# Designing an antibody Fv against a Mycenaceae SAM domain-containing protein

A glutamate in the last helix of the target stood out in the starting complex, where both antibody chains converged on it. The target was a SAM domain-containing protein from Mycenaceae, possibly represented by a single domain, and the binder was an antibody Fv. All structures and binding outcomes described here were computed, and none was measured.

Target sequence: MSSQSAARSISIAGKTIPVPVLTVEKFCTEYALGEEIQKLLEDAKFQSAGALLEVAEGDLEKAGFKLGQIAELKRALREFLAPELAK

Starting design: VH: QVQLQQSGAEVKKPGESLKISCKGSGYSFTGFIFGWVRQMPGKGLEWMGIIVAGLDEIRYSPSFQGQVTISADKSISTAYMQWSSLKASDTAMYYCARYDLFPRKGGRYRVTLVMAIWGQGTMVTVSS VL: DIQMTQSPSTLSASVGDRVTITCRASQSIGSDLAWYQQKPGKAPKLLIYQASTLQSGVPSRFSGSESGTEFTLTISSLQPDDFATYYCQQSYSLPRTFGQGTKLEIK

Structure prediction before any mutation:
Amino acid sequence: MSSQSAARSISIAGKTIPVPVLTVEKFCTEYALGEEIQKLLEDAKFQSAGALLEVAEGDLEKAGFKLGQIAELKRALREFLAPELAK
Amino acid sequence: QVQLQQSGAEVKKPGESLKISCKGSGYSFTGFIFGWVRQMPGKGLEWMGIIVAGLDEIRYSPSFQGQVTISADKSISTAYMQWSSLKASDTAMYYCARYDLFPRKGGRYRVTLVMAIWGQGTMVTVSS
Amino acid sequence: DIQMTQSPSTLSASVGDRVTITCRASQSIGSDLAWYQQKPGKAPKLLIYQASTLQSGVPSRFSGSESGTEFTLTISSLQPDDFATYYCQQSYSLPRTFGQGTKLEIK
């Protein structure tokens, strides 16, 4: 078991399901990403902000994210991590 | 789920340069958060620094600022630590670890970063 | 720098014993403390984060608690696999500092 992973996981009916640290909805609301980015994240099946740290930019492009949306995601991720990185 | 593979042991002389590596597996490297820890022979653990590769964010412990360079290559899921001129006092085991995000109990931050998965270590020996 | 002082430095115990290791911070760090286990020649392994939250896959005989600036790792019934060196680490401020370690040995 791991050990790792973007988020904690639980098993239900033989499937492992990540337990989100910060949900996509809360992440998008708190970092002003807007509904279009939220929809793209949900359509790509992201369940938490932490999962974005494990994905290549090219995979985001394949999922339909445009250059400016990827830049906004990076901004939001920096703001999300900034308090912890300052420690 | 993720395994970290560090480069092999190194025997060097003072003044030589060195770059050691830490490769993640099973995941894209975008946004991986790596930390580095030194353990001198017979001594405890010392935190050296952290890198968020996908965001180009790096922080050093003040004790190591200017002494080493932390970097990463996202395309091959690899983090690096580099010395331009080794000293005998750099002799130590060097661990990399992946940080994961965990819920924080109350307080001023919403999440916390914890070194959850560790590489096997790279022994660096610097002697004349 | 925040100093983390562990006690005892070395602890001898027998299988089945209840073992307590203490880590004291030189100032308030909230719950920003983790416990690690390290066996000779191996990397550290995360046991507990946020003072008392058990990492996935860690046996339930391990527990952590806090009171003010004092943090305690408890092993309720020591097993042979538990003989190791234990480190606490604060993550409240830079530099993130480890305690000096507690070596748990077979009596």

Heavy- and light-chain residues carry the prefixes H: and L:, and target residues have none. Numbering is sequential along each chain and follows no antibody scheme.

That glutamate, E84, formed a salt bridge with H:R104 and hydrogen bonds with H:T112, H:L113 and L:R96. Further salt bridges joined H:R98 to E54, H:E57 to R78, H:R110 to E30 and L:D32 to K87. Among the nonpolar contacts, H:L55 lay against K74, L77 and R78, and H:L101 against L53. A script made each variant from the running best, initially this starting design.

## 1. H:Y27F, H:R98F and L:S91L

These swaps, in CDR-H1, CDR-H3 and CDR-L3, gave a predicted loss and were discarded. H:Y27 had only grazed E54, as L:S91 had K87, whereas H:R98 had formed a salt bridge with E54. Phenylalanine cannot pair with a carboxylate in that way, which offered a plausible cause. However, the variant could not be placed reliably on the target, so its contacts were unknown.

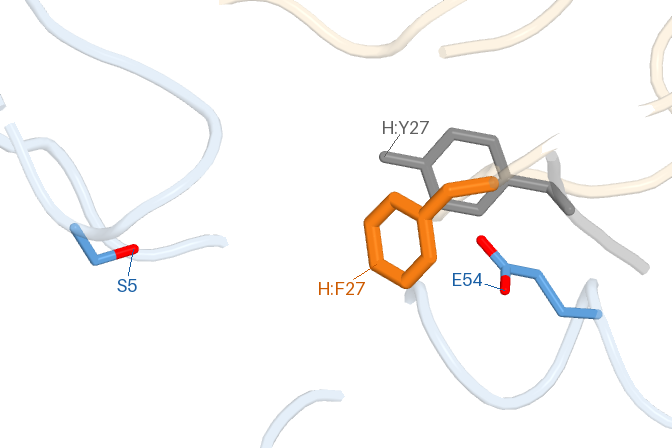
H:Y27F near S5 and E54, with the old side chain in gray, the new one in orange and target residues in blue. Each close-up shows one of several predicted models, with close polar atoms joined by dashes; only those that persist from model to model count as bonds in the text.

## 2. H:I50L, H:L113E and L:Y49G

This variant underperformed in silico and was dropped. Its binding position was also uncertain. H:I50 in CDR-H2 had brushed L85, and the framework residue L:Y49 had no consistent partner. H:L113 in CDR-H3 had rested against E84 and hydrogen-bonded to it through the backbone. A glutamate there might have repelled E84, although that swap was not isolated.

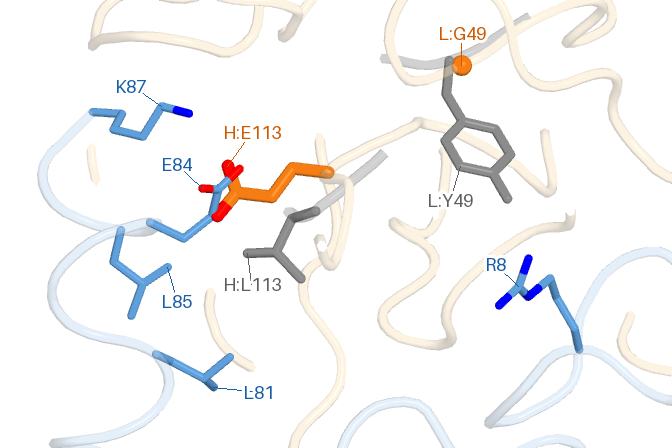
H:L113E and L:Y49G near R8, L81, E84, L85 and K87, with the variant superimposed on the earlier pose.

## 3. H:G54F, H:Y109D and L:S93R

Together these swaps produced a large predicted gain, and the variant became the running best. In CDR-H2, H:G54 had scarcely reached K74, but the phenylalanine settled among L53, E57, L60, K74 and L77. Leucines and the aliphatic stems of charged residues make a suitable lining for an aromatic ring.

In CDR-H3, H:D109 formed a salt bridge with K26, albeit close to the like-charged E30, where the tyrosine had made no lasting contact. L:R93 in CDR-L3 lay against K87, which the serine had only skimmed. The binder also shifted, and H:R59 gained a hydrogen bond to the L85 backbone. The buried ring was an attractive explanation, but this variant could not apportion credit.

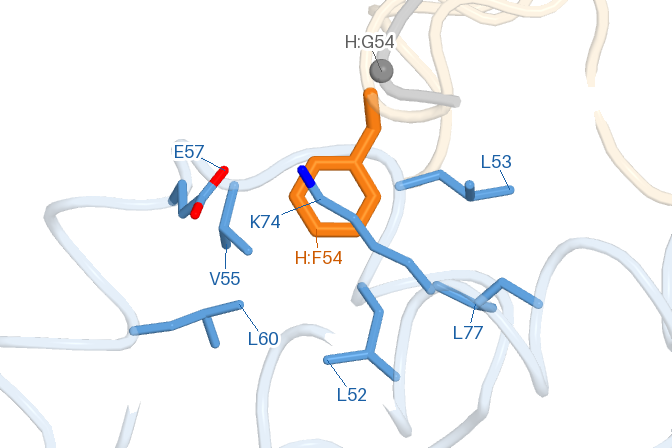
H:G54F among L52, L53, V55, E57, L60, K74 and L77.

## 4. H:L55Y, L:R93Y and L:L94G

The combination was predicted to weaken binding greatly and was rejected. H:L55 in CDR-H2 had contacted L53, K74, L77 and R78, with a backbone hydrogen bond to R78, while the tyrosine kept only its contact with R78. In CDR-L3, L:Y93 still met K87, but L:G94 gave up the leucine's contact with L85.

As the pose moved, CDR-H1 gained contacts, but H:I50, H:V52 and H:F54 parted from L85, L81 and L60, respectively. The tyrosine may have been too bulky for its place, and the glycine too small to cover L85.

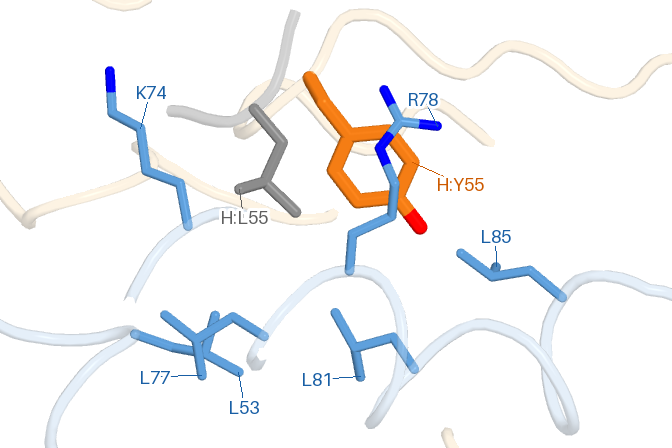
H:L55Y beside L53, K74, L77, R78, L81 and L85.

## 5. H:G31V

This CDR-H1 swap was predicted to be neutral, so the running best stood. The glycine had lightly touched E54, and the valine found no stable partner. New contacts of H:F32 with A56 and H:I33 with L53 may have been offset by H:D100 approaching the like-charged E54.

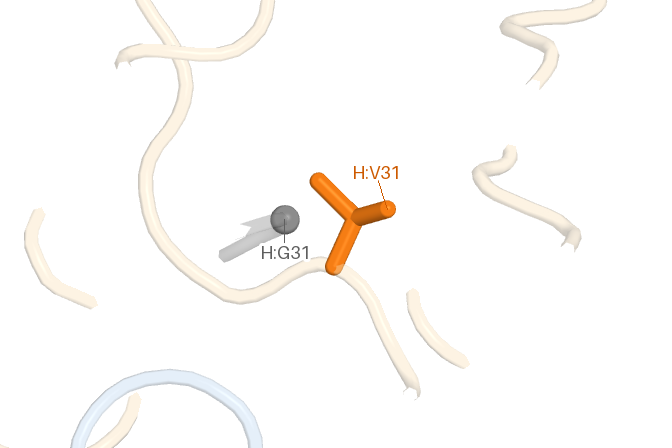
H:G31V, with no target residue near enough to be drawn.

## 6. H:G31V, H:A53P and H:V111P

This variant outperformed the running best in silico and replaced it. In a shifted pose, H:V31 now rested against E54. Position H:53 in CDR-H2 made no regular contact as either alanine or proline, while H:P111 in CDR-H3 kept the valine's contact with F80 but lost V21. H:L101 gained F80, H:V52 lost L81, and H:D100 again approached E54.

Since H:G31V alone had been neutral, one or both prolines probably contributed, perhaps by restricting their loops to a useful shape. The contacts did not settle the question.

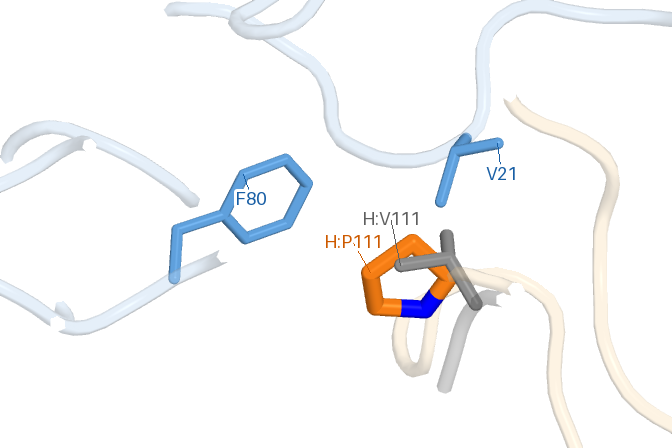
H:V111P next to V21 and F80.

## 7. H:V31K, H:L101V and L:R93K

The resulting design was predicted to bind more weakly and was set aside. H:K31 lay against V55 and A56 instead of pairing with E54, the valine's former neighbor. In CDR-H3, H:L101 had covered L53 and F80, but the shorter valine only brushed G50 and L53. L:K93 preserved the contact with K87.

Elsewhere, H:F54 lost L53 and the salt bridge between H:R98 and E54 disappeared. Poorer coverage of L53 and the missing ion pair were both credible causes.

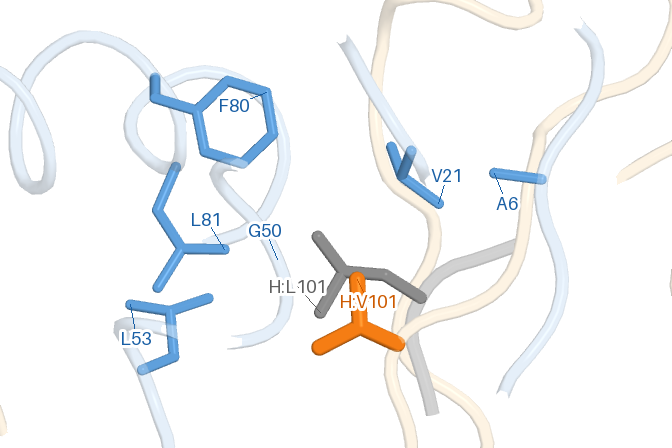
H:L101V amid A6, V21, G50, L53, F80 and L81.

## 8. H:S28A

The prediction was essentially unchanged by this CDR-H1 swap, which was not kept. Although H:S28 had contacted V55 and A56 at the start, it no longer engaged the target, and neither did the alanine. Its hydroxyl appeared dispensable in this pose.

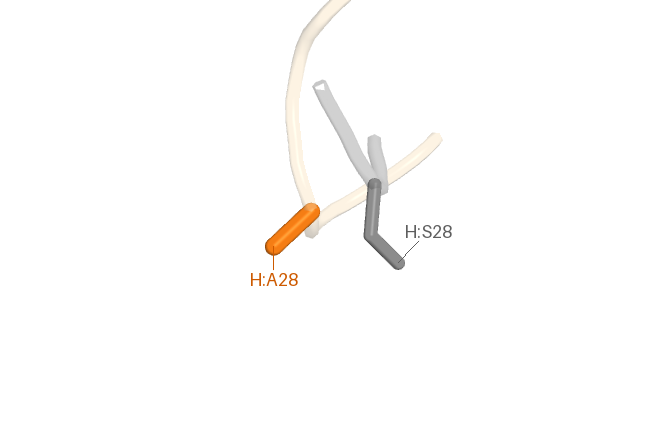
H:S28A, with no target residue within drawing range.

## 9. H:T30Y, H:T112Y and H:L113R

A large predicted loss followed these swaps, and none was retained. H:T30 in CDR-H1 had been in marginal contact with E54 and A56. In CDR-H3, H:T112 had skimmed E84, while H:L113 had lain against it with a backbone hydrogen bond. No dependable complex emerged for the variant. Three larger side chains may have crowded the interface, outweighing any attraction between the arginine and E84.

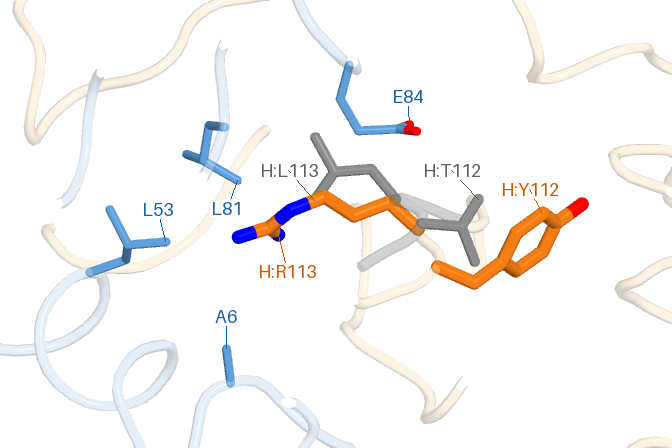
H:L113R and H:T112Y near A6, L53, L81 and E84, with the variant overlaid on the earlier pose.

## 10. H:T112V

This swap made no appreciable difference in silico and was not adopted. Valine resembles threonine in size and branching, and both only grazed E84. The hydrogen bond that H:T112 had made in the starting design was already absent, so removing the hydroxyl probably cost little.

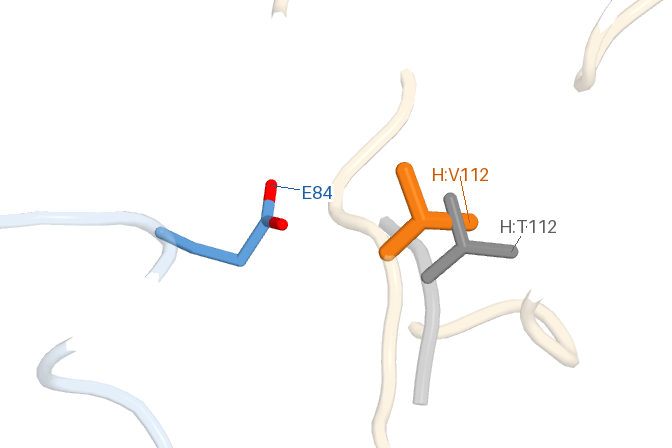
H:T112V beside E84.

## 11. H:F54E

This single swap was predicted to be strongly deleterious, and the phenylalanine stayed. The ring had contacted L52, L53, E57, L60, K74 and L77. The glutamate kept none of this packing and instead brought a negative charge close to E57. The binder moved, losing the contact of H:I50 with L85 and the salt bridge of H:R98 with E54.

Because nothing else was swapped, the loss could be assigned to H:54. The leucine-lined pocket evidently suited a hydrophobic ring far better than a carboxylate, despite the nearby K74.

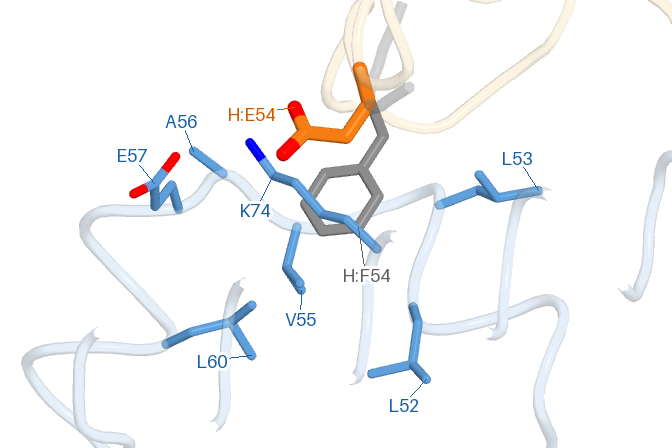
H:F54E among L52, L53, V55, A56, E57, L60 and K74.

## 12. H:F32G

This CDR-H1 swap was predicted to strengthen binding and was carried into a new running best. H:F32 had by then lost its original contacts, whereas the glycine came lightly against L53 and E54. Removing an unengaged ring may have let the backbone approach more closely or adopt a more favorable conformation, though such faint contacts explained the gain only in part.

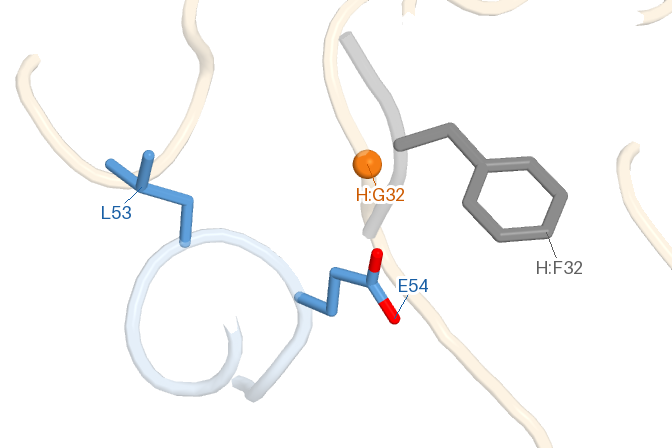
H:F32G alongside L53 and E54.

## 13. H:D109A, H:L113V and L:R96Y

The variant underperformed by a wide margin in silico and was abandoned. H:D109 had contacted L22 and paired with K26, and H:L113 had held E84 through packing and a backbone hydrogen bond. L:R96 in CDR-L3 had formed a salt bridge with E84 and a hydrogen bond to its backbone. None of the replacements engaged the target consistently.

In the altered pose, H:R59, H:L101 and L:L94 found new contacts, but H:I50 and H:V52 left L85, and H:V31 lost a backbone hydrogen bond with E54. Disrupting the anchors at K26 and E84 together was the likeliest explanation.

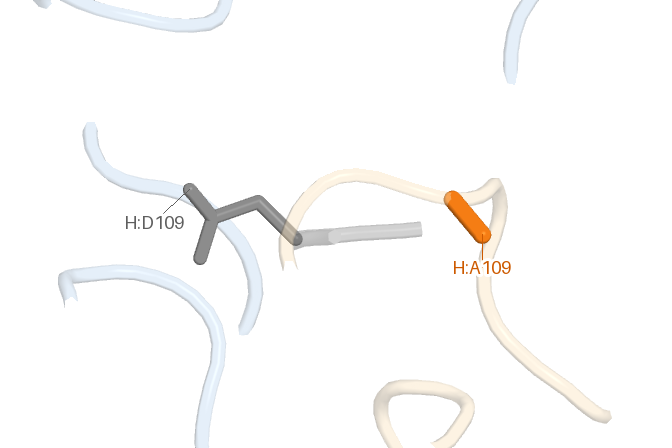
H:D109A, with the old binder superimposed on the new pose and no target residue close enough to draw.

## 14. H:F54N, H:D109P and L:R93S

These swaps were predicted to be deleterious and were not carried forward. H:N54 touched L53 and hydrogen-bonded to the backbones of L52, L53 and V55, but gave up the ring's contacts with E57, L60, K74 and L77. H:P109 only brushed V21, forfeiting L22 and the K26 salt bridge, and L:S93 lost a faint contact with K87.

The pose shifted, taking H:L101 from F80 to G50 and L:L94 away from K87. A neutral amide able to bond to the backbone may have been less disruptive than the glutamate of variant 11, but the accompanying swaps and the different running best prevented a direct comparison.

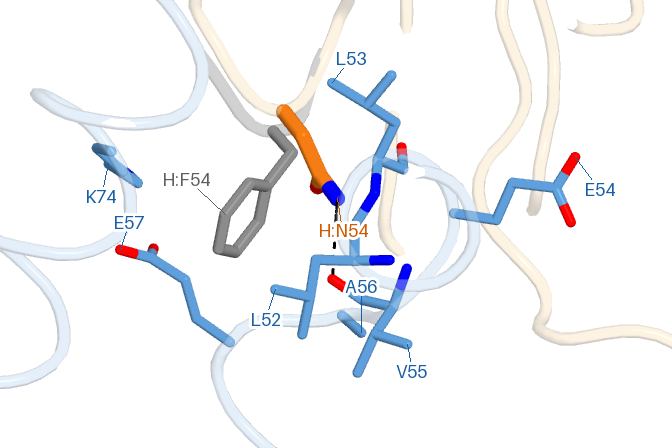
H:F54N among L52, L53, E54, V55, A56, E57 and K74.

## 15. H:T112V

Repeated on the running best that now carried H:G32, this swap was again predicted to be neutral and was left out. Both side chains stayed at the fringe of E84. The neighboring H:L113 gained a contact with L81, without evident benefit.

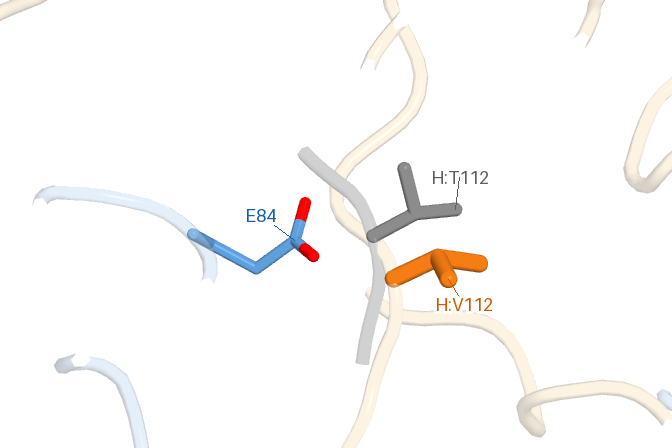
H:T112V adjacent to E84.

## 16. H:R108P

This CDR-H3 swap gave neither a predicted gain nor a loss, and the arginine remained. It had only skimmed R8, and the proline had no persistent partner. H:L101 exchanged L53 and F80 for G50, and the framework residue H:K74 approached the target's like-charged K74. That these changes left the outcome level cautioned against blaming the loss in variant 7 on H:L101 alone.

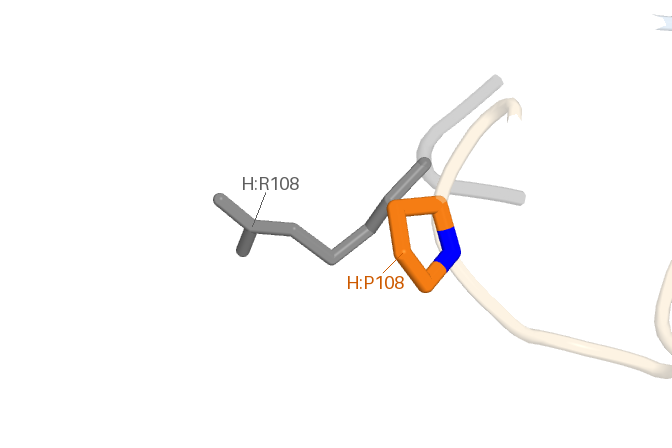
H:R108P, with no target residue lying close enough to be shown.

## 17. H:T30S, H:G107H and H:T112V

This variant was predicted to bind more tightly and became the running best. H:S30 in CDR-H1 touched E54 more lightly than the threonine had. In CDR-H3, H:H107 lost the glycine's faint contact with R8, and H:V112 still only grazed E84.

The new contacts arose elsewhere: H:R98 lay against E54, H:P103 met A6, and H:R108 hydrogen-bonded to the A7 backbone. Since H:T112V alone had twice been neutral, one or both of the other swaps probably contributed, perhaps by repositioning CDR-H3 against the target's N-terminal segment.

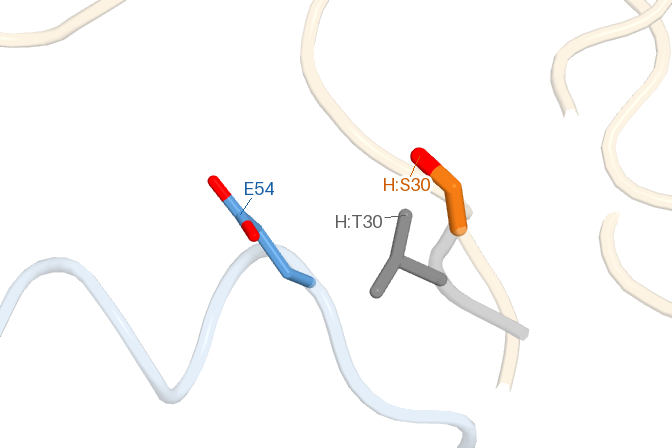
H:T30S next to E54.

## What the predictions favored

Variant 17 was the best design overall, with a confidently modelled interface and a large predicted gain over the start. It carried H:T30S, H:G31V, H:F32G, H:A53P, H:G54F, H:G107H, H:Y109D, H:V111P, H:T112V and L:S93R.

Final design: VH: QVQLQQSGAEVKKPGESLKISCKGSGYSFSVGIFGWVRQMPGKGLEWMGIIVPFLDEIRYSPSFQGQVTISADKSISTAYMQWSSLKASDTAMYYCARYDLFPRKGHRDRPVLVMAIWGQGTMVTVSS VL: DIQMTQSPSTLSASVGDRVTITCRASQSIGSDLAWYQQKPGKAPKLLIYQASTLQSGVPSRFSGSESGTEFTLTISSLQPDDFATYYCQQSYRLPRTFGQGTKLEIK

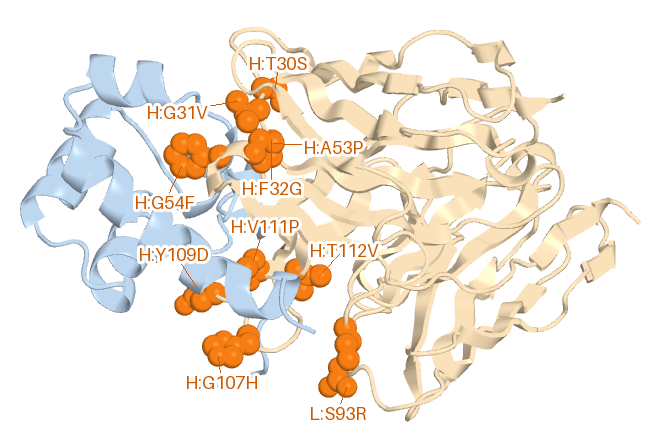
The final complex, with the target in pale blue, the binder in pale orange and side chains that differ from the start as orange spheres.

The predictions most clearly favored a large hydrophobic side chain at H:54, where phenylalanine filled the pocket formed by L53, E57, L60, K74 and L77. Glycine was also preferred to phenylalanine at H:32, whose backbone hydrogen-bonded to L53 in the final model. Both preferences were supported by single swaps.

The remaining evidence came from combined swaps and modelled contacts, and was less certain. It favored leucine at H:55 beside the pocket, nonpolar cover for L85 from H:I50, H:V52 and L:L94, and for F80 from H:L101 and H:P111. Around these patches it favored complementary charges: H:R104 and L:R96 at E84, H:R98 at E54, H:E57 at R78, H:D109 at K26 and H:R110 at E30. Leucine at H:113 was worth preserving against E84, since every variant that replaced it underperformed in silico.

Alanine at H:28, proline at H:108 and valine at H:112 were each tolerated. The predictions argued against placing an acid in the H:54 pocket and, more tentatively, against crowding E84 with bulky side chains or removing the salt bridges to E54, E84 and K26.